# Varying a nanobody against a Dietzia antitoxin

Our target was the antitoxin Xre/MbcA/ParS-like toxin-binding domain-containing protein from Dietzia.

Target sequence: MQVPVMCSVEAAEALARRGVLSESTAADALRTFARDGRLIALRGDRRWVYPRFQLDHFDPRDPGNIICAINRVLDAGRHPDAATAWWTLPSVALPGQRPPVDLLGEDHDALRQLASEYASGADR

Starting nanobody, numbered sequentially along the chain: QLQLVESGGGLVQAGGSLRLSCTASGSTFVQGWFRQGPGKEREFVAYITYSESVSYYADSVKGRFTISRDNAKNTLYLQMNSLKSEDTAVYYCAAEYISGGILYNVWGKGTRVTVSS

Backbone model:
């Protein structure tokens, strides 16, 4: 699986184009969303990058937004690499062992259930 | 391009132990193990993160298998104890890394584990 990642400028532009954030404040907001676990940010080559799959569905104005809800359950603020793995690696709980990311726009109730089961069983 | 090489597979009696290794040609931020038994689909076994030391196990191996890594050697380990015949499979190392604005999932060629009674 190959997943495009976006730098902060690209991610802010994508969100501004969708009307969910103003372009002038989006970069600062992205760091806040990453720290509080709503958005996955990964440390790339000396800069933060954002997996694209979340940006098409992310809406911080919606209290039940699927990206915010799942990423918080995954504790993405503290464990963004583990959260990324959960989204992108094959899941034994899904038919054909599809990665959870394939359920975006398809079955958000299933995503919520899978994330909840993961959080209950992912003791360290 | 990142390469993964597994080793440590072999024939072992039920109840025995085996340790698998996977060496990566560069840094990764997630590595894990999957397996495929005869006539079965590939299934998740365990993964571990680079920076957080978070690990997660499939229910079928909890308490018997331990995943670990040595970041200085770019090497992932799977210690398998109390082996059962249903653990017979080809074990694959998998990793995630970022290059050229893309997050990649890459796989090794696998190492065969056979558990005899």
């Amino acid at each position: 699986m190959q997943v495009p990642v976006m730098c902060s400028v690209e991610a802010a532009e994508a969100l501004a184009r969708r009307g969910v954030l103003s372009e002038s404040t989006a970069a600062d907001a992205l760091r806040t969303f990453a720290r509080d676990g709503r958005l996955i940010a990964l440390r790339g080559d000396r800069r933060w990058v954002y997996p694209r799959f979340q940006l098409d569905h992310f809406d911080p104005r919606d209290p039940g937004n699927i990206i915010c809800a799942i990423n918080r359950v995954l504790d993405a603020g503290r464990h963004p690499d583990a959260a990324t793995a959960w989204w992108t690696l094959p899941s034994v709980a899904l038919p054909g062992q599809r990665p959870p990311v394939d359920l975006l726009g398809e079955d958000h109730d299933a995503l919520r259930q899978l994330a909840s089961e993961y959080a209950s069983g992912a003791d360290r | 391009q990142l390469q993964l090489v597994e080793s440590g597979g072999g024939l072992v009696q039920a109840g025995g132990s085996l340790r698998l290794s996977c060496t990566a040609s560069g840094s990764t931020f997630v590595q894990g193990w999957f397996r495929q038994g005869p006539g079965k689909e590939r299934e998740f076994v365990a993964y571990i993160t680079y920076s957080e030391s978070v690990s997660y196990y499939a229910d079928s191996v909890k308490g018997r298998f331990t995943i670990s890594r040595d970041n200085a050697k770019n090497t992932l380990y799977l210690q398998m104890n109390s082996l059962k015949s249903e653990d017979t499979a080809v074990y694959y190392c998998a990793a995630e890394y970022i290059s050229g604005g893309i997050l990649y999932n890459v796989w090794g060629k696998g190492t065969r584990v056979t558990v005899s009674s």

All the structures and binding effects that follow were predicted by computation, and none was measured.

## E96L

The first candidate put leucine in place of the binder's E96, which hydrogen-bonded to target T88. With this mutation, the complex was predicted to be far more stable, and it became our working design.

L96 gave up the hydrogen bond and settled against target T84, A85 and L89, while binder F29 also reached T84. That patch is rich in methyl groups, so it probably suited leucine better than a partly buried charge.

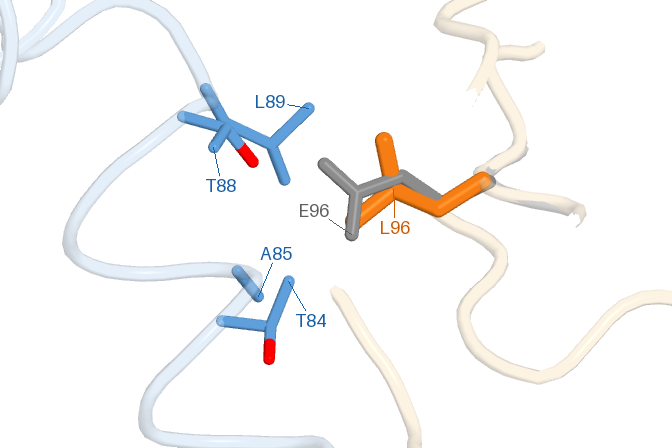
E96L is shown by target T84, A85, T88 and L89, with the old side chain gray, the new one orange and target residues blue. In every panel, a dashed line is a polar contact in that particular model; a bond that most other predictions lack is treated as absent in the text.

## F29N and G101Y

Next came a pair. Binder F29 rested on target L42, D81 and T84, and binder G101 shared a backbone hydrogen bond with target V5. The computed effect on binding was strongly unfavorable, so the working design stood.

The candidate could not be placed reliably on the target, which left us no contacts to interpret and no way to divide the blame.

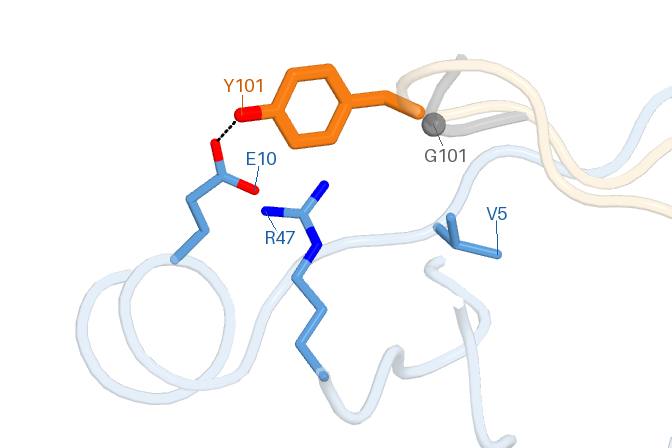
G101Y is shown with target V5, E10 and R47.

## L96Y

Back at binder position 96, tyrosine replaced the leucine lying against target T84, A85 and L89. In the model, this strongly disfavored complex formation, and leucine stayed.

Y96 still touched A85 and L89 and hydrogen-bonded to target T88. Elsewhere, binder S55 and Y56 gained contacts with target D123 and A122, while binder F29 lost T84. The ring may have been too bulky here for new hydrogen bonds to compensate.

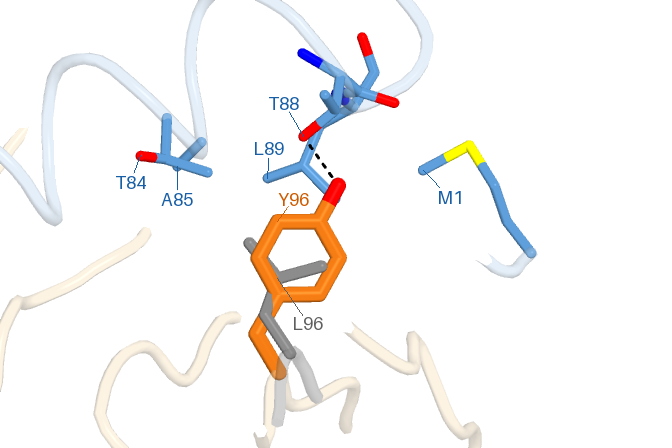
L96Y is shown among target M1, T84, A85, T88 and L89.

## N105L

Binder N105, which paired backbone to backbone with target M1, became leucine. The complex was expected to be more stable, and N105L joined E96L in the working design.

The backbone bond survived, and the new side chain reached target L89, plausibly extending the hydrophobic cluster around binder L96. Farther off, binder Y56 picked up target G121 and A122.

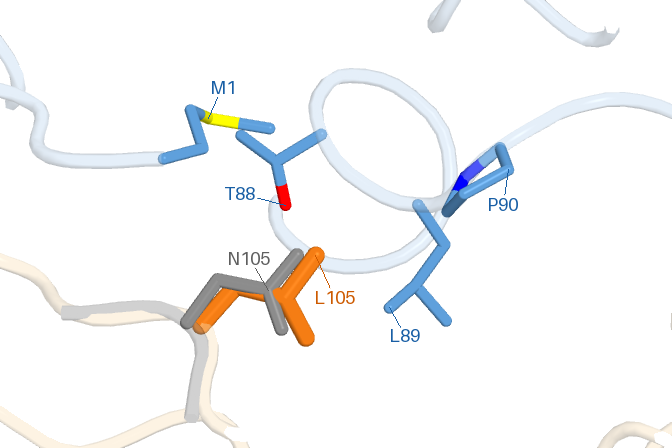
N105L appears beside target M1, T88, L89 and P90.

## L96Q

What about glutamine in place of binder L96, which now sat on target A85 and L89? Its predicted effect on binding was unfavorable, and it was not kept.

Q96 hydrogen-bonded to target T88 and held on to L89, but lost A85, and binder F29 came away from target D81 and T84. As with glutamate, a polar link to T88 seemed a poor trade for leucine's nonpolar fit.

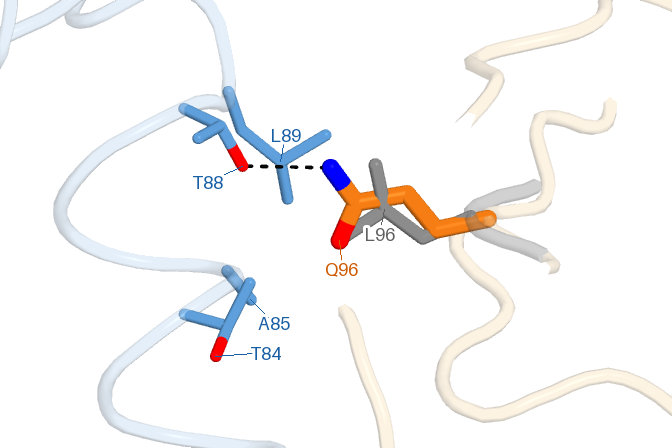
L96Q is shown with target T84, A85, T88 and L89.

## I98F

Two residues along, binder I98 leaned on target L42, and this candidate made it phenylalanine. The mutation was predicted to disfavor complex formation heavily, so isoleucine remained.

The ring actually touched more of the target, adding V5 and V49 to L42, although binder I102 lost target P4. Perhaps its bulk disturbed the loop's fit along the target's N-terminal strand, but the contacts alone did not explain so large a drop.

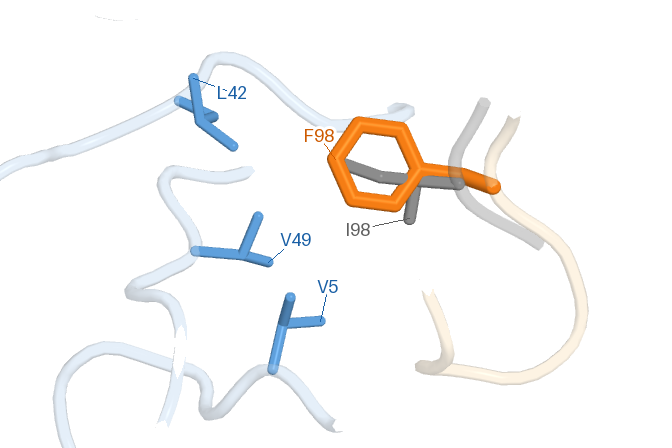
I98F appears with target V5, L42 and V49.

## I102V

Here binder I102, lying across target Q2 and P4, was shortened to valine. The modelled complex was about as stable as before, and the working design kept isoleucine.

V102 touched Q2 but no longer reached P4, which suggested that the P4 contact was worth little by itself.

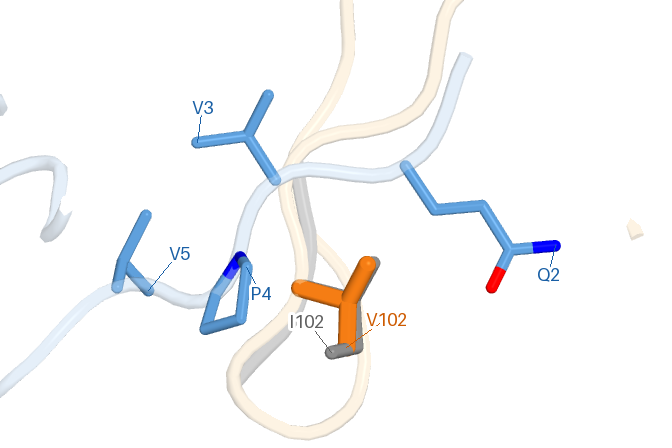
I102V is shown alongside target Q2, V3, P4 and V5.

## F29N and V54F

F29N returned, this time with V54F. Binder F29 had been touching target L42, D81 and T84, and binder V54 target H79 and A82. The computed effect on binding was favorable, and both mutations entered the working design.

N29 hydrogen-bonded to target D81 and the backbone of target R43. F54 kept valine's partners and added target Y118 and R124. Binder F34, Y47 and I98 also gained contacts, with target L89, A82 and G44 respectively. The ring may have covered surface beyond valine's reach while asparagine satisfied polar groups, but we could not credit either alone. Since N29 was accommodated here, G101Y became the likelier culprit in the earlier pair.

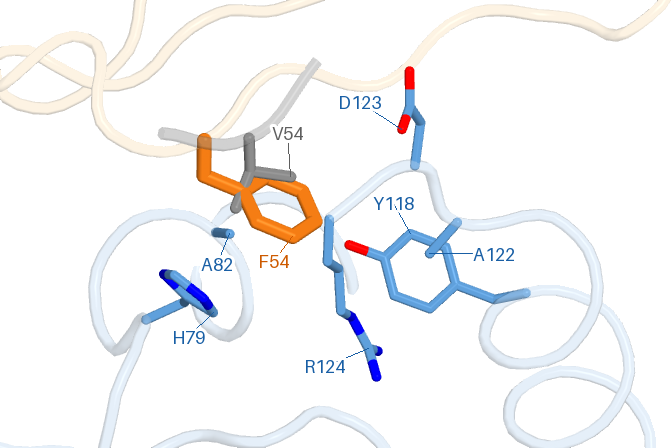
V54F is shown with target H79, A82, Y118, A122, D123 and R124.

## G101M and L105N

This candidate put methionine at binder G101, the backbone partner of target V5, and restored asparagine at binder L105, which touched target M1 and L89. Together they were predicted to disfavor complex formation, and neither was carried forward.

Both positions kept their backbone bonds, and M101 spread over target V5, M6, C7 and V49. However, N105 lost L89, binder G100 lost its hydrogen bond to target D45, and binder I102 left target P4. Undoing N105L could account for the decline, so methionine's own effect remained uncertain.

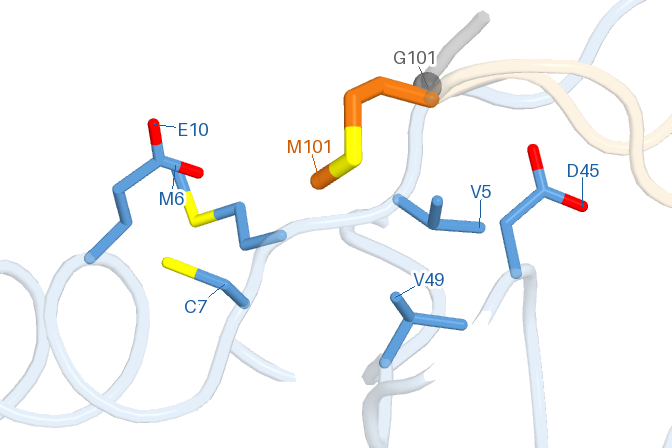
G101M appears among target V5, M6, C7, E10, D45 and V49.

## L96W and I98Y

Two aromatics then arrived together: tryptophan for binder L96, on target A85 and L89, and tyrosine for binder I98, on target L42 and G44. With both, the complex was expected to be far less stable, and the working design was unchanged.

No trustworthy binding arrangement emerged. Crowding was a reasonable guess, because a ring at either position alone had already fared badly.

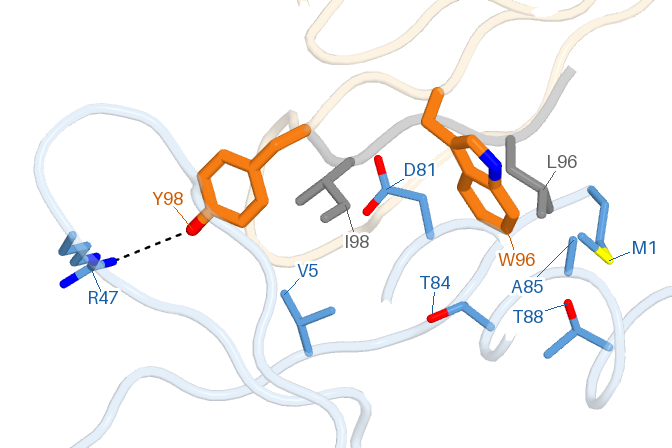
L96W and I98Y are shown with target M1, V5, R47, D81, T84, A85 and T88.

## L105Y

Tyrosine was also tried at binder L105, whose side chain met target M1 and L89. The predicted effect on binding was strongly unfavorable, so leucine stayed.

Y105 preserved those contacts and added a hydrogen bond to target T88. Elsewhere, though, binder N29 lost its bond to target D81, and binder V30 and F34 lost target A85 and P90. Making room for the ring may have shifted the nanobody on the target.

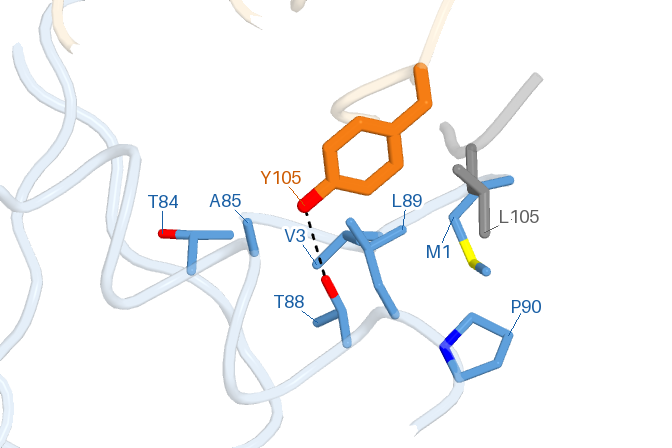
L105Y is shown among target M1, V3, T84, A85, T88, L89 and P90.

## S55T

Binder S55, which only grazed target D123, became threonine. In the model this left complex formation essentially unaffected, and serine was retained.

T55 made no lasting contact with the target, so the extra methyl group presumably had nothing to act on.

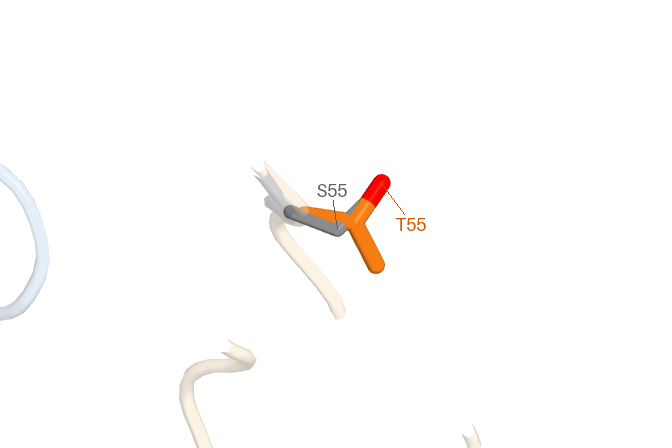
S55T is shown with no target residue near enough to be drawn.

## S53Y

Nearby, binder S53 just brushed target H79, and this candidate made it tyrosine. The complex was predicted to be about as stable as before, and the mutation was not adopted.

Y53 found no steady partner, and binder F54 lost target R124 at no evident cost. Position 53 probably lay too far toward the rim to matter much.

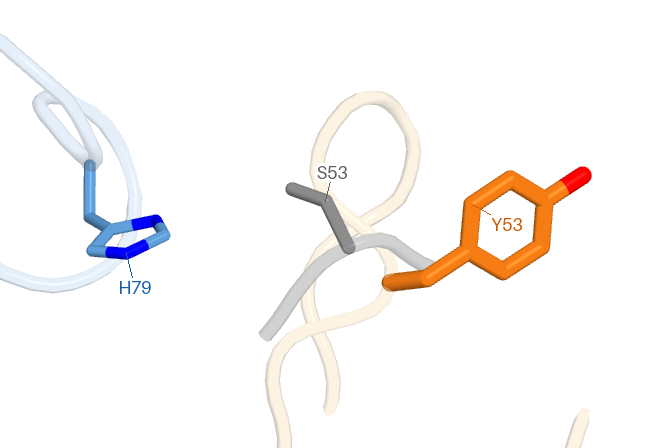
S53Y appears with target H79.

## F54Q and I102S

Now two hydrophobic binder residues turned polar. F54, against target H79, A82, Y118 and R124, became glutamine, and I102, against target Q2 and P4, became serine. The computed effect on binding was unfavorable, and both were set aside.

Q54 kept only H79 and S102 only Q2, each adding a hydrogen bond. Binder S51 and E52 gained contacts with target D81 and H79, but binder Y47 lost target A82 and binder Y56 lost target A122. The polar gains apparently did not repay the lost packing, though neither mutation was tested alone.

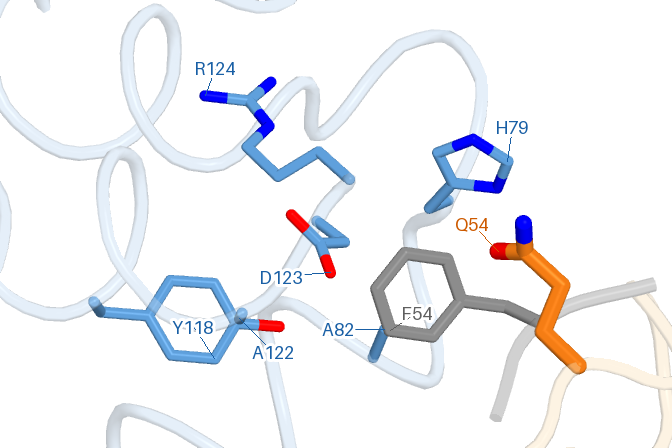
F54Q is shown with target H79, A82, Y118, A122, D123 and R124.

## N29L

Leucine next replaced binder N29, which hydrogen-bonded to target D81 and the backbone of target R43. This was predicted to leave complex formation much as it was, and asparagine stayed.

L29 rested on target L42 and D81 instead, while binder I98 and G100 lost their contacts with target G44 and D45. Packing and hydrogen bonding seemed roughly interchangeable here, which hinted, without proof, that V54F had driven the earlier paired gain.

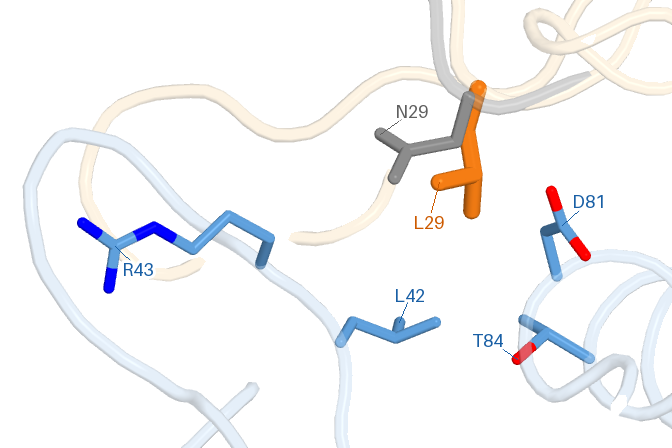
N29L appears beside target L42, R43, D81 and T84.

## I102Y

Binder I102, still on target Q2 and P4, was enlarged to tyrosine. The modelled complex was about as stable as before, so the working design did not change.

Y102 touched target Q2, V3 and P4, while binder L103 lost its packing against V3 and binder G100 its bond to target D45. Gains and losses may have cancelled, but since valine was also tolerated, size probably mattered little here.

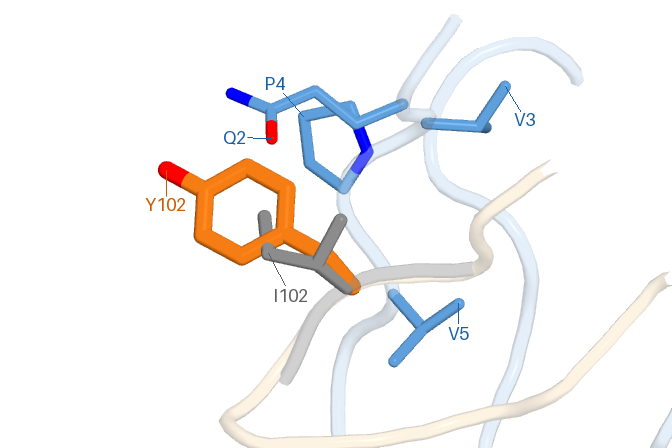
I102Y is shown alongside target Q2, V3, P4 and V5.

## E96L, N105L, F29N and V54F together

The best design overall carried these four mutations. It had a confidently modelled interface and was predicted to bind far better than the starting nanobody.

Its sequence: QLQLVESGGGLVQAGGSLRLSCTASGSTNVQGWFRQGPGKEREFVAYITYSESFSYYADSVKGRFTISRDNAKNTLYLQMNSLKSEDTAVYYCAALYISGGILYLVWGKGTRVTVSS

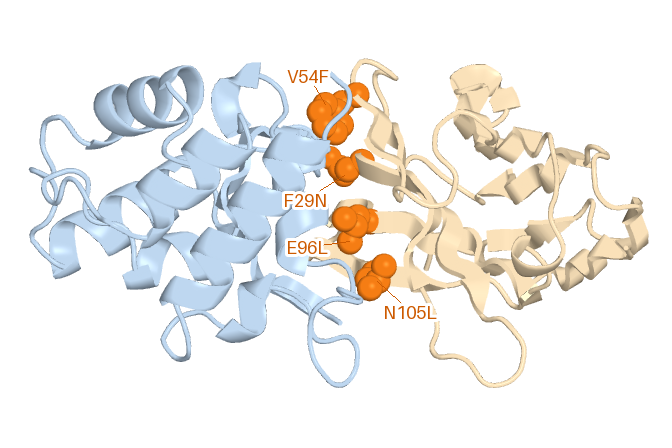
The whole final complex is shown with the target pale blue, the binder pale orange and the side chains that differ from the start as orange spheres.

So what did this target want from a binder? Most clearly, the predictions favored leucine at binder positions 96 and 105, both against target L89, with L96 also on target A85. They preferred isoleucine to a ring at binder 98, beside target L42. On the evidence of paired mutations, they also favored phenylalanine at binder 54, against target H79, A82 and Y118.

Around that core, binder G101, L103 and L105 made backbone hydrogen bonds to target V5, V3 and M1, and glycine remained the safest choice at 101. The binder's aromatic F34, Y47, Y56 and W107 also lined the interface but were never varied. Binder position 29 accepted asparagine or leucine, 102 accepted isoleucine, valine or tyrosine, and the mutations at 53 and 55 made little difference.

The predictions argued against aromatic rings at binder 96, 98 and 105, and against trading a snug hydrophobic fit for a hydrogen bond. Every side chain that hydrogen-bonded to target T88 fared worse than leucine in the same place.